The target is a bacterial HRDC domain-containing protein, possibly represented here by a single domain.

Target sequence: MLSGTGSSGHAPKASSRASAPEAVLDAAALALFERLRAHRMQVASREGVPPYVVASDRSLRDLALLRPRNRDQLLLAHGIGPAKADKYGAGLLEVIAAAG

Starting minibinder sequence: MSEEELELRREIKNIVDNYFDDLADGYAEYYSREDHIRILRRLFPGFTEEEIDEIIEEVKEARRR

Co-folded model of the target and the binder:
Amino acid sequence: MLSGTGSSGHAPKASSRASAPEAVLDAAALALFERLRAHRMQVASREGVPPYVVASDRSLRDLALLRPRNRDQLLLAHGIGPAKADKYGAGLLEVIAAAG
Amino acid sequence: MSEEELELRREIKNIVDNYFDDLADGYAEYYSREDHIRILRRLFPGFTEEEIDEIIEEVKEARRR
């Protein structure tokens, strides 16, 4: 009985930090973010887990801005610890490198 | 508790914490607590349902402060 609130399936505002205008946040970063999300979906589907288990949207946005070139730089991103870097890092780095 | 277990526990907390961040930001997928427990037990088979539930509650409590 939660249908009366107008939760029409359209997500709330897409910006997580909302300090910057949503119009143009970083076109290159947005494109990379979308490629990272696609890669995450492929990995998550293969492993049978939800995407957030592989990496959160917040982490992927951070990766799109940071654009790490190696494992040490990957560890600087939000939510990326040694275990995630070992498991998923090579694929993430490959997507990032291809975006250049 | 072994160093390996401590690292796995931190990984579980990180996953749960990231989910709640995305939920607060409006990007979260609709996963119930039961769905999380099922998934995390599969990923971390050395942890029981009760242990994972405790970790989830721990993260929720820490975020409430």

All structures and binding outcomes are computed predictions, and none has been tested experimentally.

The first design is Tyr27Met/Leu43Tyr. Binder Tyr27, in a loop, hydrogen-bonds to the backbone of target Ser15 and rests against Ser15 and Ser16, while Leu43, in helix 2, contacts target Val49. If these swaps are made, binding is expected to be poorer than for the starting design. The model finds no reliable binding arrangement. Losing the hydroxyl at 27 or crowding Val49 could each contribute.

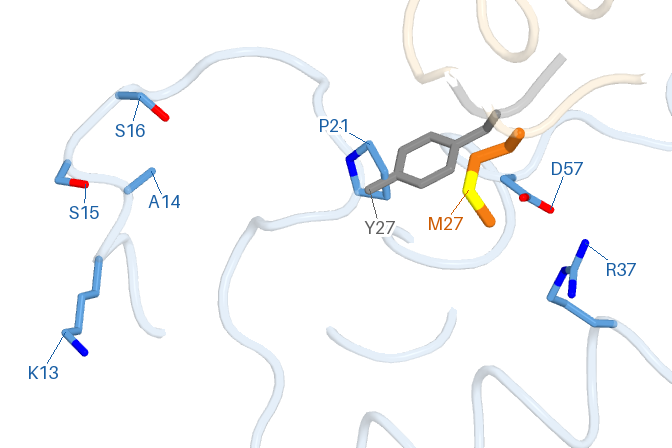
Tyr27Met near target Ser15, Ser16 and Asp57, with the old side chain in gray, the new one in orange and target residues in blue. Only one of the repeated predictions is pictured each time, with dashes for its possible hydrogen bonds; only those that persist from model to model count as bonds in the text.

Next is Asp21Thr/Asp25Asn/Arg42Lys. Both binder aspartates lie in helix 1 and form salt bridges with target Arg58, and Arg42 in helix 2 grazes target Gly48. Relative to the starting design, still the current lead, this design is predicted to bind worse. Its placement is uncertain, plausibly because two negative charges facing Arg58 are gone.

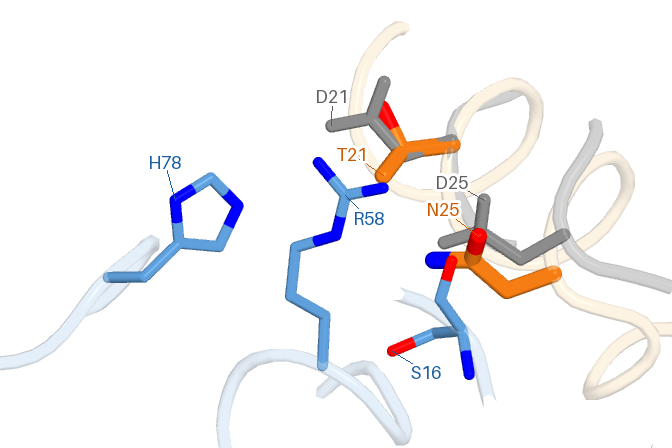
Asp21Thr and Asp25Asn, overlaid on the earlier design's pose, with target Ser16, Arg58 and His78.

Asp21Ala/Tyr31Lys alters the binder's Arg58 partner at 21 and a loop tyrosine that lies against target Pro50 and Tyr52. The design is predicted to behave as a compromised binder, with no dependable pose. Alanine cannot form a salt bridge, and lysine is a poor substitute for a flat ring against proline and tyrosine, so either swap may be responsible.

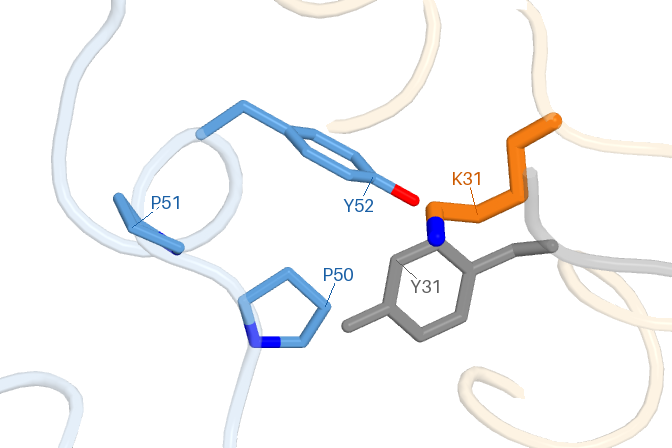
Tyr31Lys with target Pro50, Pro51 and Tyr52.

Asp25Lys reverses the charge of the other binder residue paired with target Arg58. Modeling suggests poorer binding, and the complex is not well defined. Repulsion between lysine and the nearby arginine is a likely cause.

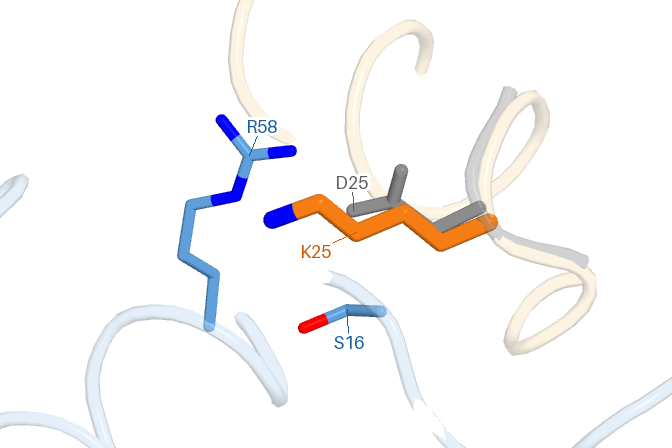
Asp25Lys, overlaid on the earlier design's pose, with target Ser16 and Arg58.

Ile39Lys replaces a helix 2 residue of the binder that sits against target Pro50. The swap is predicted to weaken binding greatly. No convincing pose emerges, probably because a charged side chain is costly to bury against this nonpolar stretch of the target.

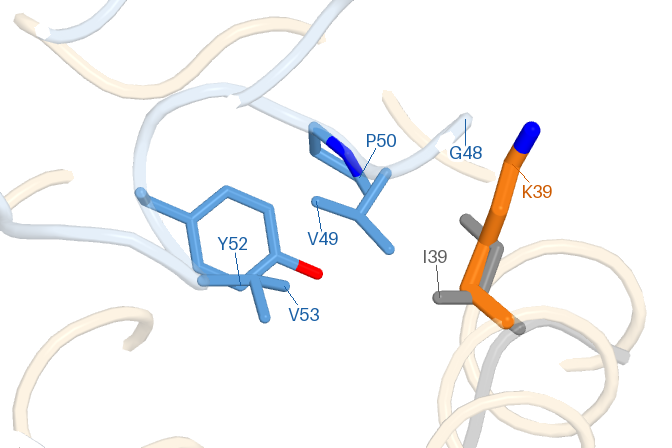
Ile39Lys with target Val49, Pro50, Tyr52 and Val53.

In Asn18Ser/Tyr19Ala/Arg65Gln, the original helix 1 residues Asn18 and Tyr19 contact target Ser56 and Tyr52, respectively, and the terminal Arg65 has no lasting contact. With these swaps, binding is expected to be much better, and the design becomes the current lead. Ser18 lies against Tyr52 and hydrogen-bonds to target Lys84, Ala19 still touches Tyr52, and Gln65 stays free. Binder Asn14 also gains packing against Lys84. Smaller side chains may let helix 1 settle more snugly, although no swap can be credited individually.

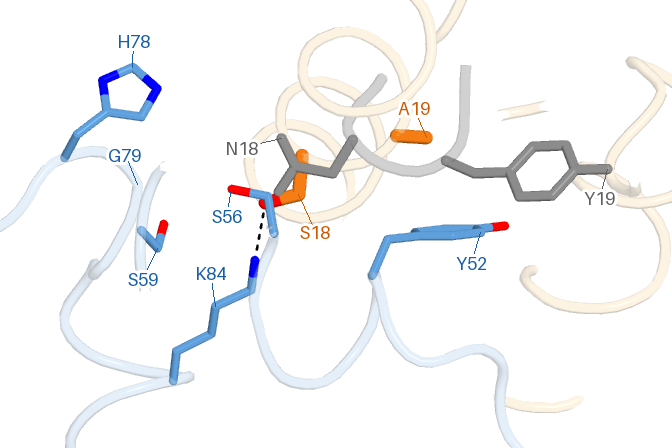
Asn18Ser and Tyr19Ala with target Tyr52, Ser56, Gly79 and Lys84.

Glu11Tyr/Asp21Leu/Tyr30Phe is built on this lead. Binder Glu11, in helix 1, touches target Ala83 and forms a salt bridge with Lys87. Asp21 pairs with Arg58 and now hydrogen-bonds to target His78, while loop residue Tyr30 makes no persistent contact. Relative to the current lead, the design is predicted to bind far worse. It cannot be placed reliably, perhaps because both acidic partners for basic target residues are removed together.

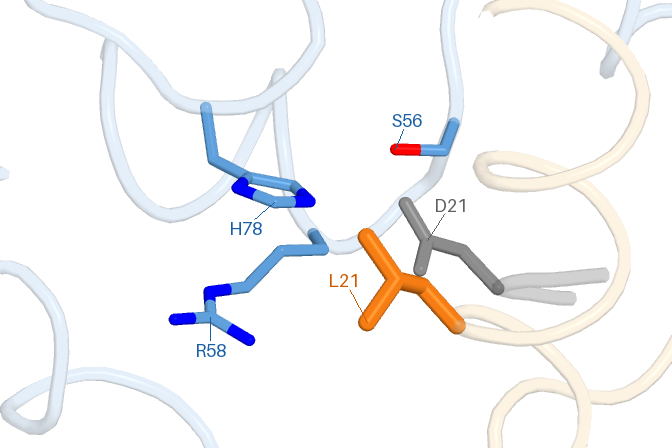
Asp21Leu with target Ser56, Arg58 and His78.

Asp22Ala shortens a helix 1 side chain of the binder that rests on target Ser56 and hydrogen-bonds to the backbone of Asp57. The design is predicted to be a severely compromised binder. Ala22 only brushes Tyr52 and Ser56, and binder Ser18 loses its packing against Tyr52. The backbone hydrogen bond appears to help anchor the helix, outweighing any repulsion between the two aspartates.

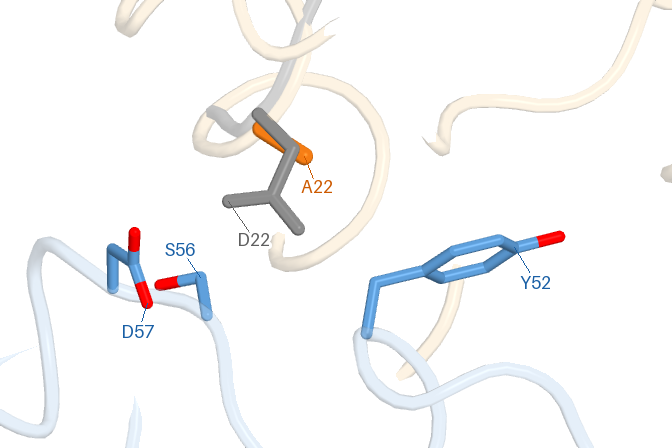
Asp22Ala with target Tyr52, Ser56 and Asp57.

Ile15Phe/Ala19Gly/Leu43Met changes three nonpolar binder residues: Ile15 against target Tyr52 and Val53, Ala19 against Tyr52, and Leu43 against Val49. The calculation suggests much poorer binding and yields no trustworthy arrangement. Phenylalanine may be too bulky, glycine removes a methyl group and tends to destabilize helices, and methionine is more flexible than leucine. These effects cannot be separated.

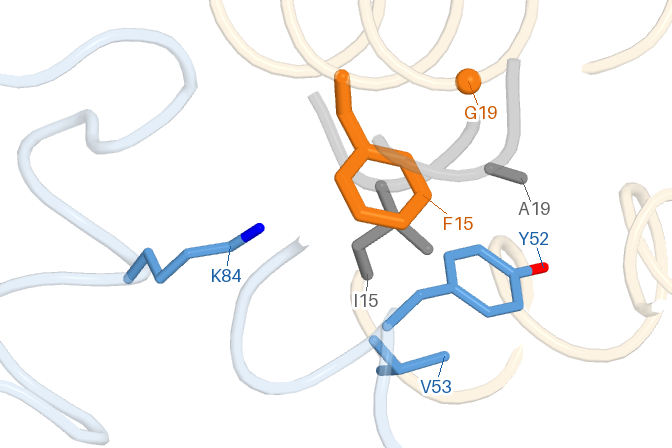
Ile15Phe and Ala19Gly with target Tyr52, Val53 and Lys84.

The next design is Asn14Ser/Glu29Pro/His36Asn. Binder Asn14 hydrogen-bonds to target Lys84 and the Gly79 backbone, loop residue Glu29 is off the interface, and His36 in helix 2 both hydrogen-bonds to and leans on target Tyr52. The combination is predicted to weaken binding. Ser14 only skims Gly79 and Lys84, Asn36 keeps the hydrogen bond without the packing, and Pro29 remains out of contact. A new hydrogen bond from binder Asp21 to target Ser56 apparently does not make up for the losses.

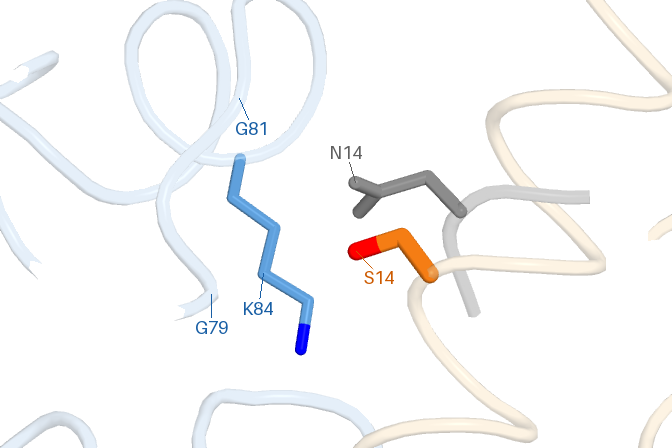
Asn14Ser with target Gly79, Gly81 and Lys84.

Asp25Ser removes a binder charge that, in the current lead, pairs with target Arg61. If this swap is made, binding is expected to be comparable, and the lead is unchanged. Ser25 has no stable contact, so the salt bridge seems dispensable here. The earlier lysine result may reflect added positive charge, or a greater role for Asp25 in the starting design.

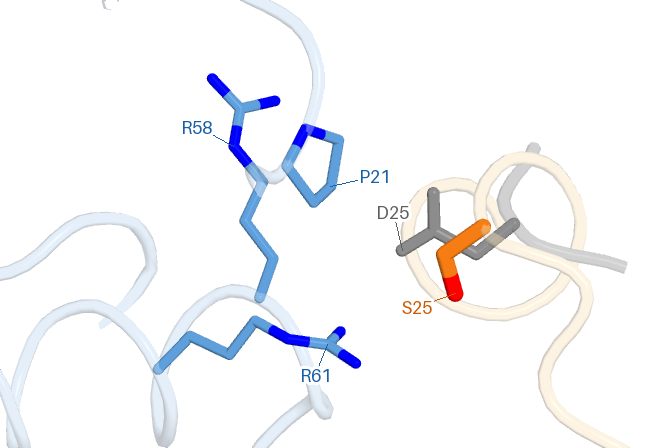
Asp25Ser with target Pro21, Arg58 and Arg61.

In Ser18His/Glu29Asp, the outgoing binder serine contacts target Tyr52 and Lys84, whereas Glu29 has no regular partner. Relative to the current lead, the design is predicted to bind far worse, and its position on the target is unresolved. The likelier cause is a histidine ring in a space suited to serine, though that swap is not tested alone.

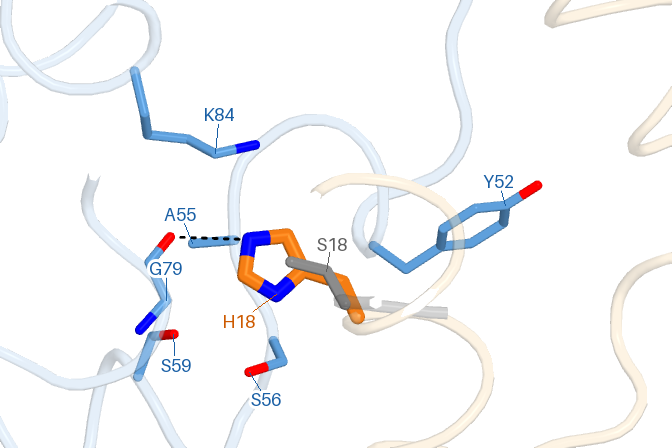
Ser18His with target Tyr52, Ala55, Ser56 and Lys84.

Leu23Ala trims a helix 1 residue of the binder that has no sustained contact with the target. The design is predicted to behave as an improved binder and becomes the current lead. Ala23 is also off the interface, so the contacts do not explain the gain.

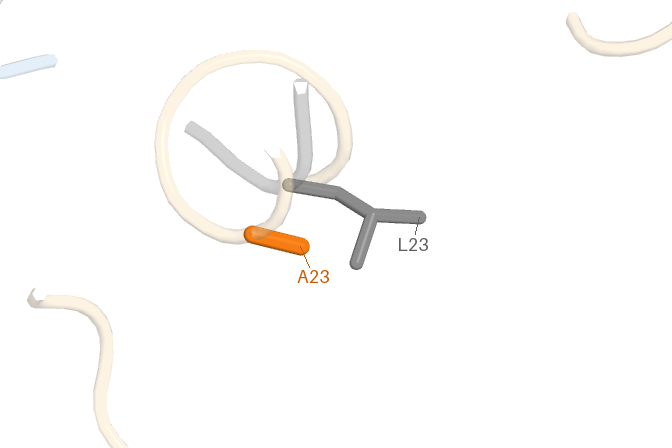
Leu23Ala, with no target residue close enough to be drawn.

Ala24Glu/Lys60Arg changes binder positions in helices 1 and 3, neither of which engages the target. Modeling suggests better binding, and both swaps are carried into the new lead. Neither new side chain makes a lasting contact, so the benefit has no evident explanation at the interface.

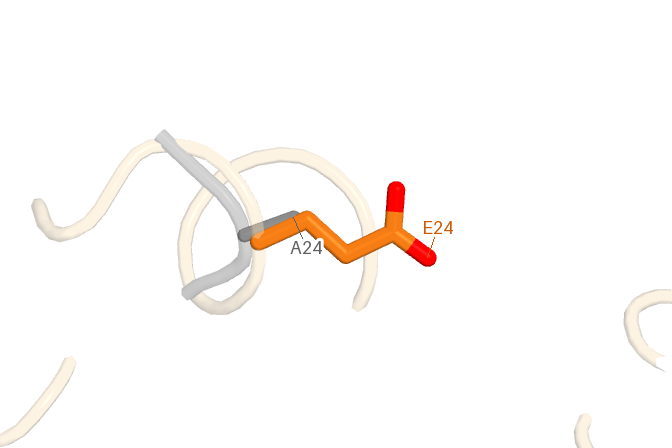
Ala24Glu, with no target residue close enough to be drawn.

Ser18Asn/Ala19Tyr/Gln65Arg restores three starting residues to the binder. In the current lead, Ser18 hydrogen-bonds to target Lys84, Ala19 touches Tyr52, and Gln65 is free. The reversal is predicted to weaken binding greatly. Asn18 hydrogen-bonds to the Tyr52 backbone and contacts Tyr52, Ala55 and Ser56, while Tyr19 lies against Tyr52 and Arg65 stays unengaged. However, position 18 no longer bonds to Lys84, and binder Asn14 loses its packing there. This mirrors the forward change and suggests that engaging Lys84 matters more than adding contacts around Tyr52.

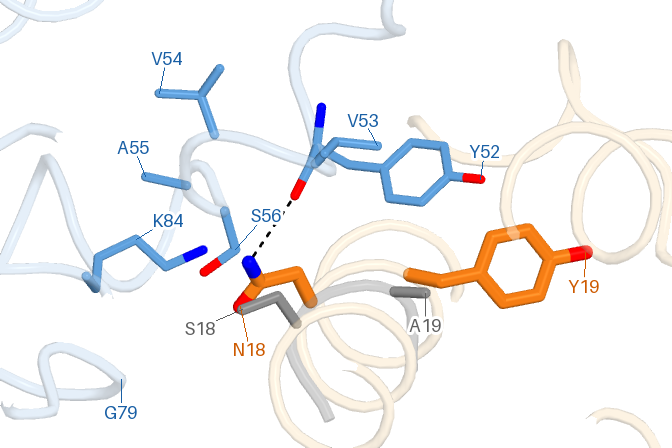
Ser18Asn and Ala19Tyr with target Tyr52, Ala55, Ser56 and Lys84.

Asn14Ser/Asp22Ala alters the binder residues that hydrogen-bond to the target backbone at Gly79 and Asp57, and that also contact Lys84 and Ser56. If both swaps are made, binding is expected to be poorer. Ser14 keeps its hydrogen bond and packing with Lys84 but not the bond to Gly79, and Ala22 merely grazes Tyr52. Elsewhere, binder Ser18 and Asp21 gain packing on Tyr52 and Ser56, respectively, while Ile15 loses Tyr52 and Leu43 loses Val53. The interface seems to shift once its backbone anchors are gone.

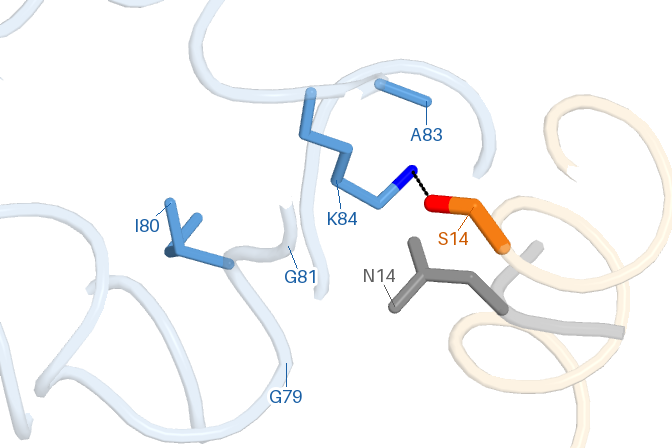
Asn14Ser with target Gly79, Gly81, Ala83 and Lys84.

In Asp21Glu/Tyr27Glu, the outgoing binder aspartate forms a salt bridge with target Arg58 and a hydrogen bond with His78, while Tyr27 by now only brushes target Asp57. Relative to the current lead, this design is predicted to bind better, and it takes over as lead. Glu21 hydrogen-bonds to Ser56 and His78 and lies along Arg58 and His78, although the salt bridge is no longer seen. Binder Ser18 gains packing on Tyr52 and Ser56, and Glu27 has no steady partner. The longer reach of Glu21 may explain the gain, but the two swaps are not separated.

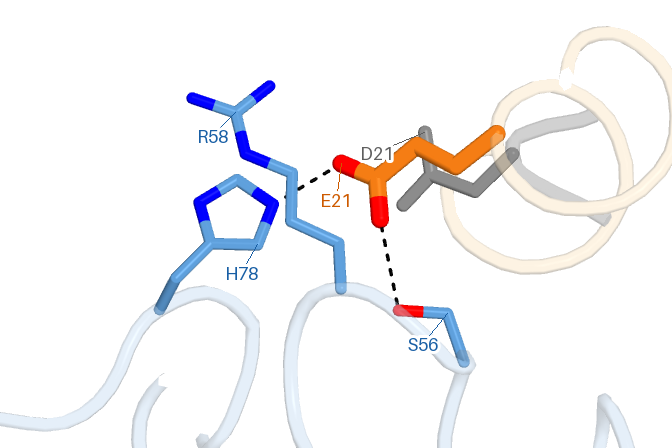
Asp21Glu with target Ser56, Arg58 and His78.

The best design overall is Asn18Ser/Tyr19Ala/Asp21Glu/Leu23Ala/Ala24Glu/Tyr27Glu/Lys60Arg/Arg65Gln. It is predicted to bind far better than the starting design, and its interface is modeled with confidence.

Final sequence: MSEEELELRREIKNIVDSAFEDAEDGEAEYYSREDHIRILRRLFPGFTEEEIDEIIEEVREARRQ

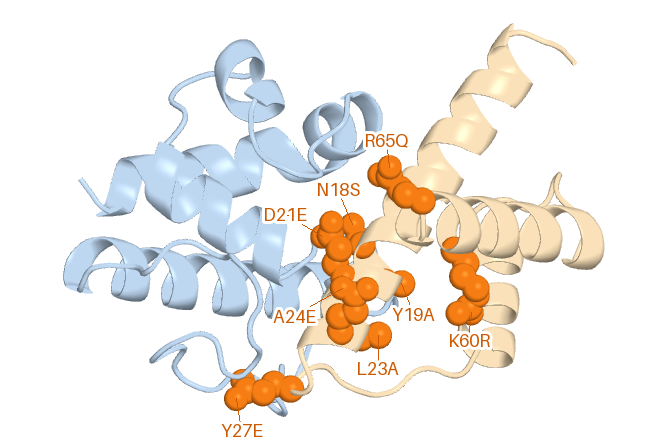
The final complex, with the target in pale blue, the binder in pale orange and side chains that differ from the start as orange spheres.

The predictions favor a binder that covers the target's Val49, Pro50, Tyr52 and Val53 with nonpolar and aromatic side chains. Binder Ile15, Ala19, Ile39 and Leu43 supply the aliphatic surface, and the rings of Tyr31 and His36 lie against Tyr52. Small residues are favored at 18 and 19, with serine at 18 bonding to target Lys84.

Around that patch, the models favor Asn14 and Asp22 for hydrogen bonds to the target backbone at Gly79 and Asp57. They also favor acidic side chains at binder 11, facing Lys87, and at 21, where glutamate reaches Ser56, Arg58 and His78. Position 25 tolerates neutral serine. Ala23, Glu24 and Arg60 accompany predicted gains without touching the target.

The clearest changes to avoid, each predicted to be harmful on its own, are lysine at binder 39 or 25 and alanine at 22. Larger side chains at 15, 18, 19 or 43, glycine at 19, serine at 14, loss of the ring at 31 or 36, and loss of the acid at 11 or 21 also appear unfavorable, though that evidence comes only from combined swaps.